# Substitutions in a nanobody against a GCN5 family acetyltransferase

Our target was a GCN5 family acetyltransferase from Cyanophyceae.

Target sequence: MQLRQANIDDIDFILSQERRDEYATFITLWSRDEHNKNITNPDKRYFIIENESGQPSGYVILSGLQSLNRSIELTRIVVTKPGSGYGKRVLPILIKMIFDEYKAHRLWLDVFEHNQRARYVYQTCGFKEEGVLREAVKQGDNYSSLVIMSILESEYYTANT

Starting nanobody, numbered sequentially rather than by an antibody scheme: QVQLQESGGGLVQAGGSLRLSCAASGSSFPLYALGWYRQAPGKEREFVAAINPGGNTRYADSVKGRFTISRDNAKNTVYLQMNSLKPEDTAVYYCAVLLEGPLLDVYWGQGTQVTVSS

Modelled complex:
């Protein structure tokens, strides 16, 4: 399993993953034009997840590549086979690339407070919870909080020495 | 961690109906995006239906018009009403929490068997 940098020829695959029925009511769907714009944005980086056979198995979007604070956001991971464990297996590979190749100081994400399974997965990958955006997202008649999680450069290299 | 428990499966003749239920633990149920998936023998697990916290629904083309997903937040329960059942609907049906970004993924229940005889 590996990550390769995506190019504009990969947009059809990316759209096909996003337009699956299970995602259509839960995520902000970006148009082809929005993906074309974002994939050429120097602040963003798209990757294709490839299985051991070299077949596309999902994609990743990073943001903040131009941050003077060397702070990169994990914006999206989408896998072709949800619930297969591919997303969890990609995280260590992605984390290594972000610190070793992109020389990040900080890798961060937000996750819904109620999403206890994802918070656990991120914690097992070395993310630490650092704060809560209280009631930041309206969902139906309710409000959800977001937990901010991050890995620092020093924490990554200490754990891997 | 949310616990999911499906019920309501069984054997039914073609053209019949079943109602599946899924009870979820915890106080966060109104915030969950919930769905139903199914897996027939020798096939990959496939999407059936989903409902978000706002009550908006989505269906696979193969079940649209025959199946209805609904939720009762007071009972922490999501339902799948299955009408006009066909032999090709025979599968293990899984209740699911749909995990929203950055990782888009699915957390499954244990499953309940639905068998539709011709």

Every structure and every change in binding was computed, not measured.

## V106T

Here V106T lowered predicted binding. Val106, in the binder's CDR3 loop, had rested against the target's Pro82, and with threonine the complex could not be modelled reliably. Threonine has nearly the shape of valine but trades a methyl for a hydroxyl, which perhaps suited the nonpolar proline ring less well. The starting design remained the parent, the best design so far and the basis for the next variant.

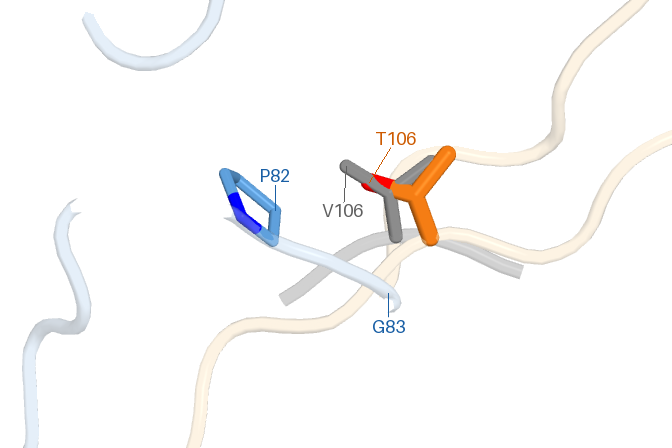
V106T beside target Pro82 and Gly83, with the old side chain in gray, the new one in orange and target residues in blue. Here and below, any dashes link polar atoms that lie close in one sampled model; the text counts only contacts that most of the models share.

## T57R

Where T57R was made, predicted affinity was preserved. Neither threonine nor arginine at this CDR2 position made a lasting contact with the target, so the extra length and charge probably had nothing to act on. The substitution was not kept.

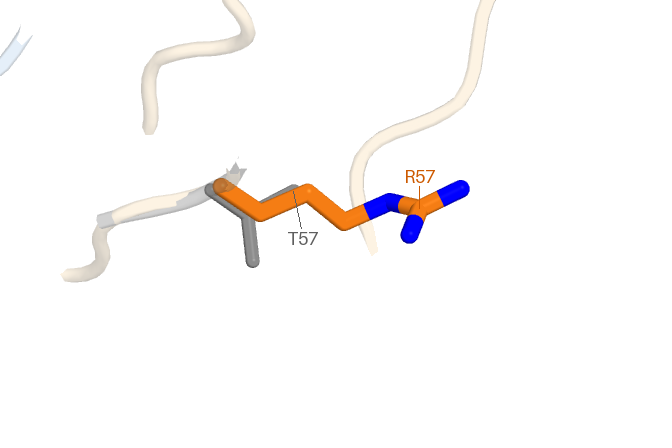
T57R, with no target residue near enough to be drawn.

## L104D

With L104D in place, the binder was predicted to underperform the parent, which kept its leucine. Leu104 in CDR3 had nestled among the target's Tyr23, Ile27 and Val78, its backbone hydrogen-bonded to that of Ile77. The variant had no dependable binding mode, plausibly because burying a carboxylate among hydrophobic side chains strips away its water and offers little in return.

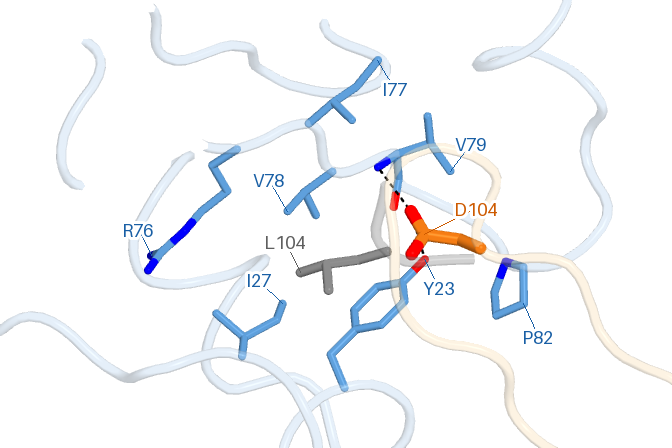
L104D among target Tyr23, Ile27, Ile77 and Val78.

## A33N+R58K

When A33N+R58K was introduced, modelled binding improved, and this variant became the parent. In CDR1, Asn33 lay against the target's Phe26, as alanine had. In CDR2, Lys58 kept arginine's salt bridge to target Asp21 and its contact with Ala24, and also pressed against Asp21. The slimmer lysine may have fitted better, but we cannot assign the gain to either substitution alone.

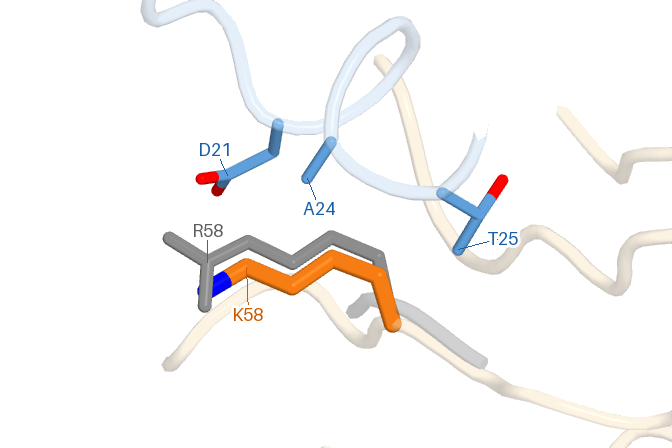
R58K beside target Asp21, Ala24 and Thr25.

## Y107G

Here Y107G kept predicted binding steady. Tyr107 in CDR3 had leaned on the target's Arg117, which glycine hardly reached. Meanwhile, the binder's Asp105 gained a salt bridge to that same arginine, possibly making up for the missing ring. The parent stayed as it was.

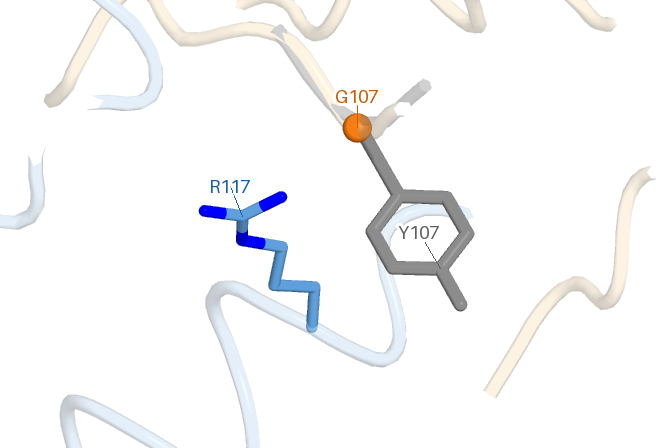
Y107G next to target Arg117.

## D105R

Where D105R was made, computed affinity fell sharply, and the variant was dropped. Asp105 in CDR3 had hydrogen-bonded to the backbone of the target's Gly83; with arginine, no convincing complex emerged. An arginine side chain cannot stand in for aspartate as a hydrogen-bond acceptor, and its charge may also have been repelled by the target's nearby Arg117.

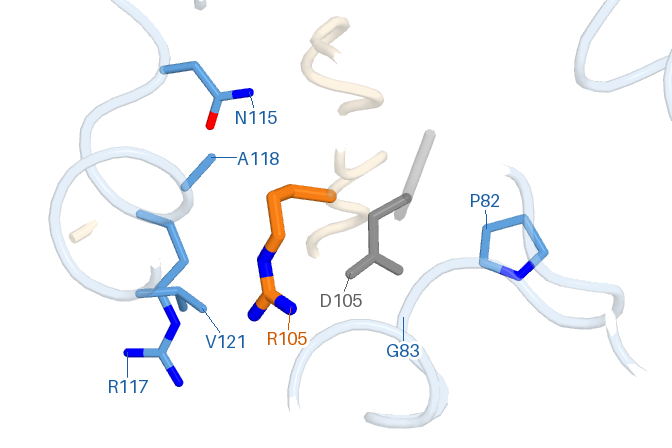
D105R with target Pro82, Gly83, Asn115 and Arg117.

## L98P+L99P+V106S

With L98P+L99P+V106S in place, the binder was predicted to fall far short of the parent. In the parent's CDR3, Leu98 met target Phe26, Leu99 met target Asn115 and Arg117, and Val106 met target Pro82. The variant could not be placed with any certainty and was set aside. Consecutive prolines may have distorted the loop, though we cannot separate that from the effect of a small, polar serine.

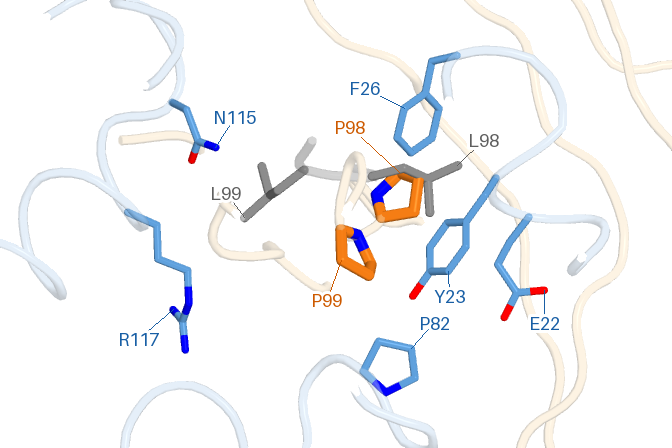
L98P+L99P, with the variant laid onto the parent's pose, near target Phe26, Asn115 and Arg117.

## L31I+P53E+E100K

When L31I+P53E+E100K was introduced, predicted binding weakened greatly, so the parent stood. Leu31 in CDR1 had touched target His114 and Asn142, and Pro53 in CDR2 had touched target Gln139. Glu100 in CDR3 had lain against target Phe26 and Phe112, hydrogen-bonding to Gln139 and, through its backbone, to Asn115. The charge reversal was a reasonable suspect, but all three loops changed and there was no trustworthy structure to inspect.

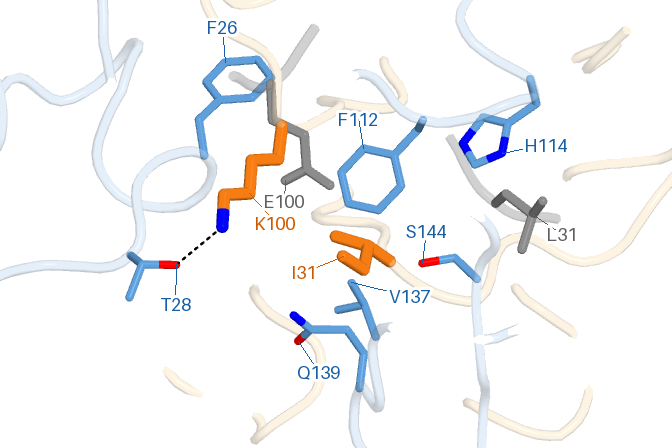
L31I+E100K near target Phe26, Phe112, His114 and Gln139.

## L104H

Here L104H lowered predicted binding by a wide margin and was discarded. The parent's leucine sat against the target's Tyr23, Ile27 and Val78, whereas the histidine variant found no well-defined placement. Taken with the aspartate result, this suggested that the patch disfavored polar side chains, even ones that are mostly uncharged.

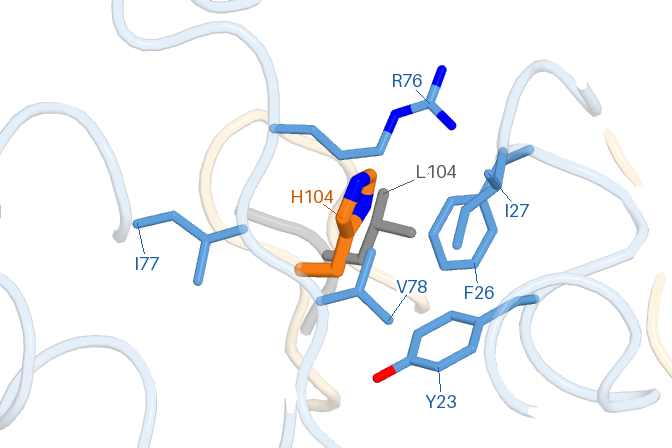
L104H among target Tyr23, Phe26, Ile27 and Val78.

## L99Y

Where L99Y was made, modelled affinity held level. Tyrosine lay along the target's Asn115 and Arg117 just as leucine had, and the binder's Leu104 picked up a contact with target Phe26. There was apparently room for a ring at this CDR3 position but no reward for it, and the parent was unchanged.

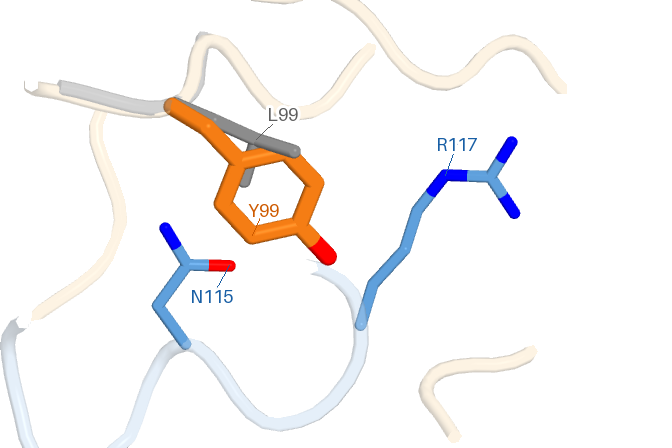
L99Y beside target Asn115 and Arg117.

## S28R+L99I+Y107W

With S28R+L99I+Y107W in place, the binder underperformed the parent in the prediction and went no further. Arg28 in CDR1 settled against the target's His114, which serine had only grazed. In CDR3, Ile99 kept target Asn115 but lost Arg117, while Trp107 reached both. These contacts did not explain the decline, and they showed that bigger side chains touching more surface need not help.

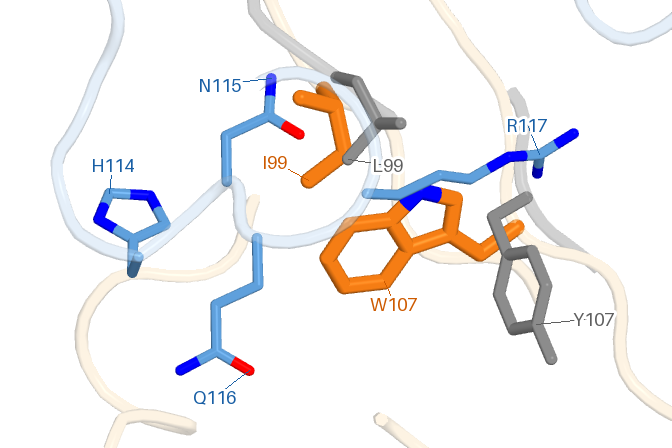
L99I+Y107W near target His114, Asn115, Gln116 and Arg117.

## L104I

When L104I was introduced, predicted binding improved, giving us a new parent. Isoleucine retained the contacts with target Tyr23, Ile27 and Val78 and the backbone hydrogen bond to Ile77, and it also reached Phe26. Here we can credit a single substitution. The side chain stayed hydrophobic and equally large, so branching closer to the backbone probably matched the shape of the patch better.

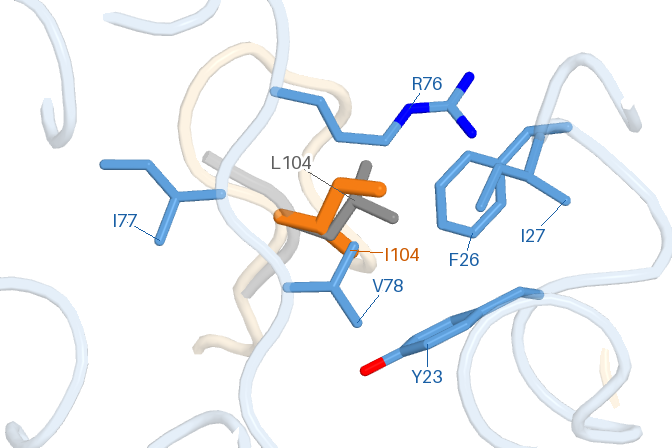
L104I among target Tyr23, Phe26, Ile27, Ile77 and Val78.

## P102Y

Here P102Y cut predicted binding severely, and proline stayed. Pro102 in CDR3 had been tucked against the target's Leu74, Leu109 and Tyr122, with a main-chain hydrogen bond to Ile77. The tyrosine variant yielded no reliable complex. Its ring may have been too bulky for that space, and the loop may have missed proline's rigidity.

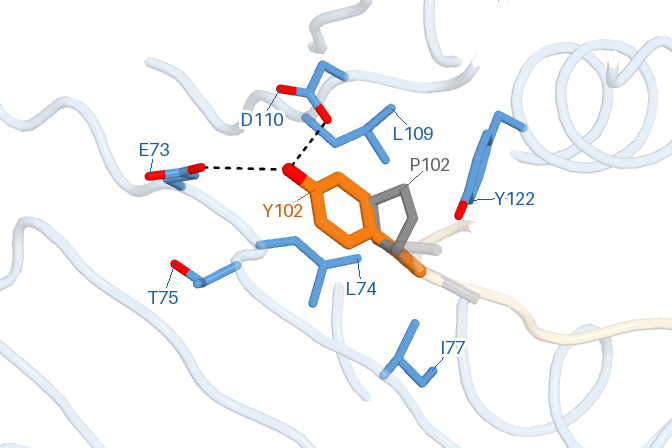
P102Y among target Leu74, Ile77, Leu109 and Tyr122.

## Y32S+E100V+I104F

Where Y32S+E100V+I104F was made, computed affinity dropped steeply, and none of the substitutions was kept. Ser32 in CDR1 lost tyrosine's contact with target His114. In CDR3, Val100 kept target Phe26 but lost Phe112 and the backbone hydrogen bond to Asn115, while Phe104 retained isoleucine's contacts and added target Arg76. Over in CDR2, Asn52 let go of target Thr25. That hinted at a shift in how the binder sat, though no single substitution could be blamed.

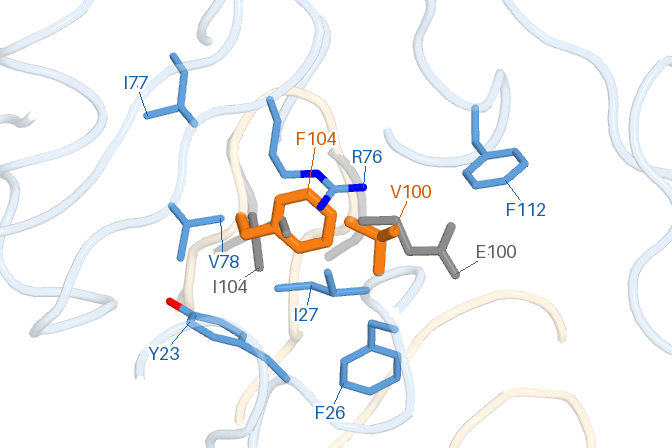
E100V+I104F near target Tyr23, Phe26, Arg76 and Phe112.

## K58R+E100F

With K58R+E100F in place, the binder was predicted to trail the parent, which was retained. The binder's Arg58 kept the salt bridge to target Asp21 and reached Thr25. Its Phe100 held on to target Phe26 and Asn115 but lost Phe112, so offering an aromatic ring did not secure both aromatic neighbors. New contacts elsewhere, from binder Pro102 to target Arg76 and a salt bridge from binder Asp105 to target Arg117, evidently did not compensate.

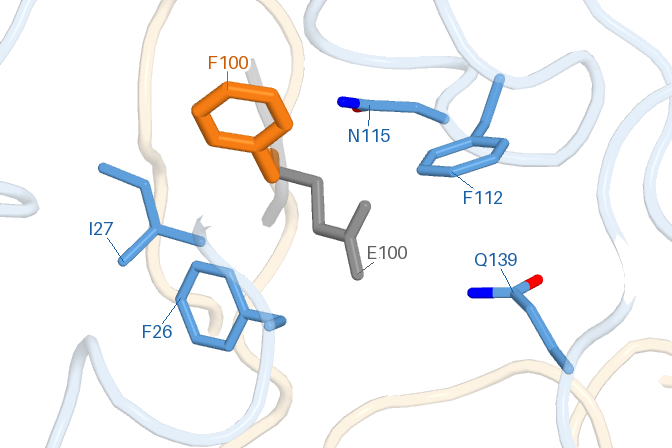
E100F near target Phe26, Phe112, Asn115 and Gln139.

## K58R+V106A

When K58R+V106A was introduced, modelled binding weakened, leaving the parent in place. The binder's Arg58 preserved lysine's contacts and added target Thr25, but Ala106 only brushed the target's Pro82 and Gly83. Losing valine's fit against Pro82 would agree with the V106T result, although the return to arginine could also have contributed.

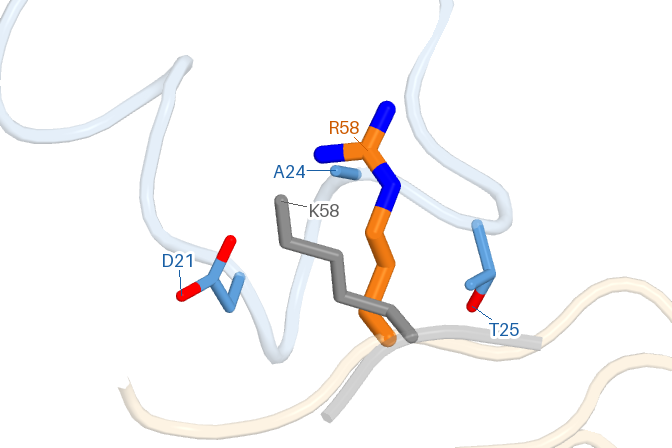
K58R beside target Asp21, Ala24 and Thr25.

## Y32I+L99D+E100Q

Here Y32I+L99D+E100Q raised predicted binding, and the variant became the parent. In CDR3, Asp99 replaced leucine's packing with a hydrogen bond to target Asn115. Gln100 stayed against target Phe26 and Phe112, and it hydrogen-bonded to Gln139 while the backbone bond to Asn115 disappeared. In CDR1, Ile32 scarcely reached target His114, but Ser28 now met it. The binder's framework Tyr37 gained a hydrogen bond to target Glu22, and its Pro102 lost target Leu74. Better pairing of polar groups may explain the gain, but the individual contributions remained unknown.

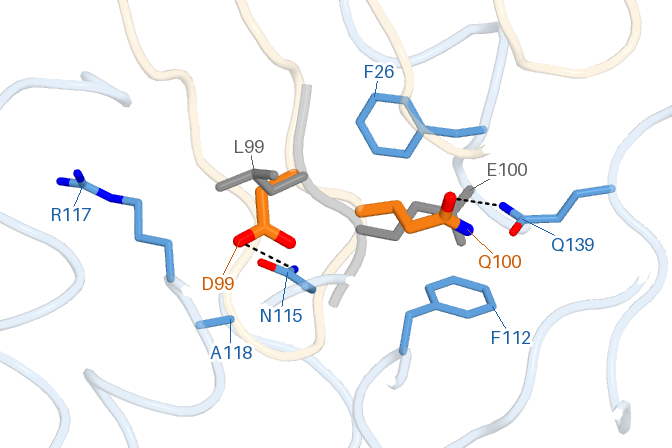
L99D+E100Q near target Phe26, Phe112, Asn115, Arg117 and Gln139.

## P30N+P102A

Where P30N+P102A was made, predicted affinity declined, and the parent was kept. Position 30 in CDR1 only skimmed target Asn142 with either residue. In CDR3, Ala102 preserved the backbone bond to target Ile77 but exchanged proline's contacts with target Asp110 and Tyr122 for Leu74. The binder's Tyr37 lost target Glu22, and its Gln100 switched its hydrogen bond from target Gln139 to the backbone of Phe26. The contacts pointed toward P102A as the cause, though it was never tested alone.

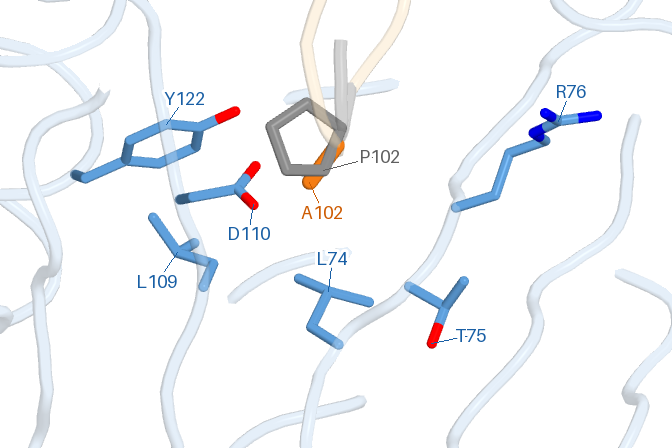
P102A among target Leu74, Leu109, Asp110 and Tyr122.

## The resulting design and what the target wanted

The best design carried Y32I+A33N+R58K+L99D+E100Q+L104I. It was predicted to bind far better than the starting nanobody, with moderate confidence in the modelled interface.

Final sequence: QVQLQESGGGLVQAGGSLRLSCAASGSSFPLINLGWYRQAPGKEREFVAAINPGGNTKYADSVKGRFTISRDNAKNTVYLQMNSLKPEDTAVYYCAVLDQGPLIDVYWGQGTQVTVSS

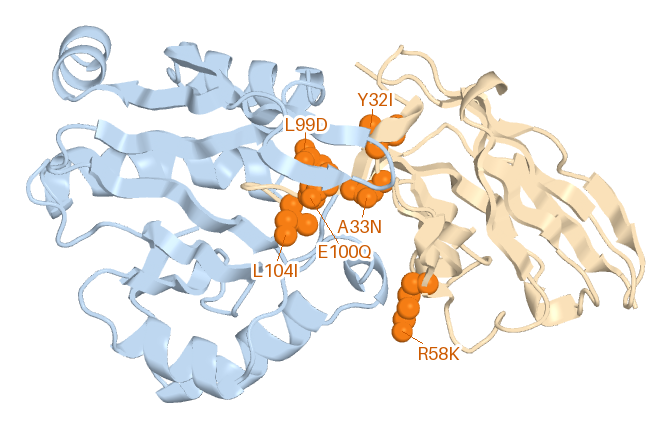
The whole final complex, with the target in pale blue, the binder in pale orange and side chains that differ from the start as orange spheres.

So what did the predictions favor? At the center was a CDR3 whose backbone paired with target Ile77 at binder positions 102 and 104. Position 102 did best as a compact proline, and position 104 as a branched hydrophobic residue, preferably isoleucine, against target Tyr23, Phe26, Ile27 and Val78. Between them, Leu103 contacted target Gly87 and Tyr122 but was never varied. The predictions also preferred aspartate at binder position 105, facing the backbone of target Gly83, and valine at 106, against target Pro82.

Around that center they favored polar partners: binder Asp99 for target Asn115, binder Gln100 for target Gln139 alongside Phe26 and Phe112, and binder Lys58 for target Asp21. These arrived in combinations, as did Ile32 and Asn33, so the support for each was less direct. Binder positions 57, 99 and 107 tolerated the single substitutions tried there.

The predictions argued against polar side chains at binder positions 104 and 106, arginine at 105 and a bulky ring at 102. More tentatively, they disfavored prolines at 98 and 99, and lysine or hydrophobic residues at 100.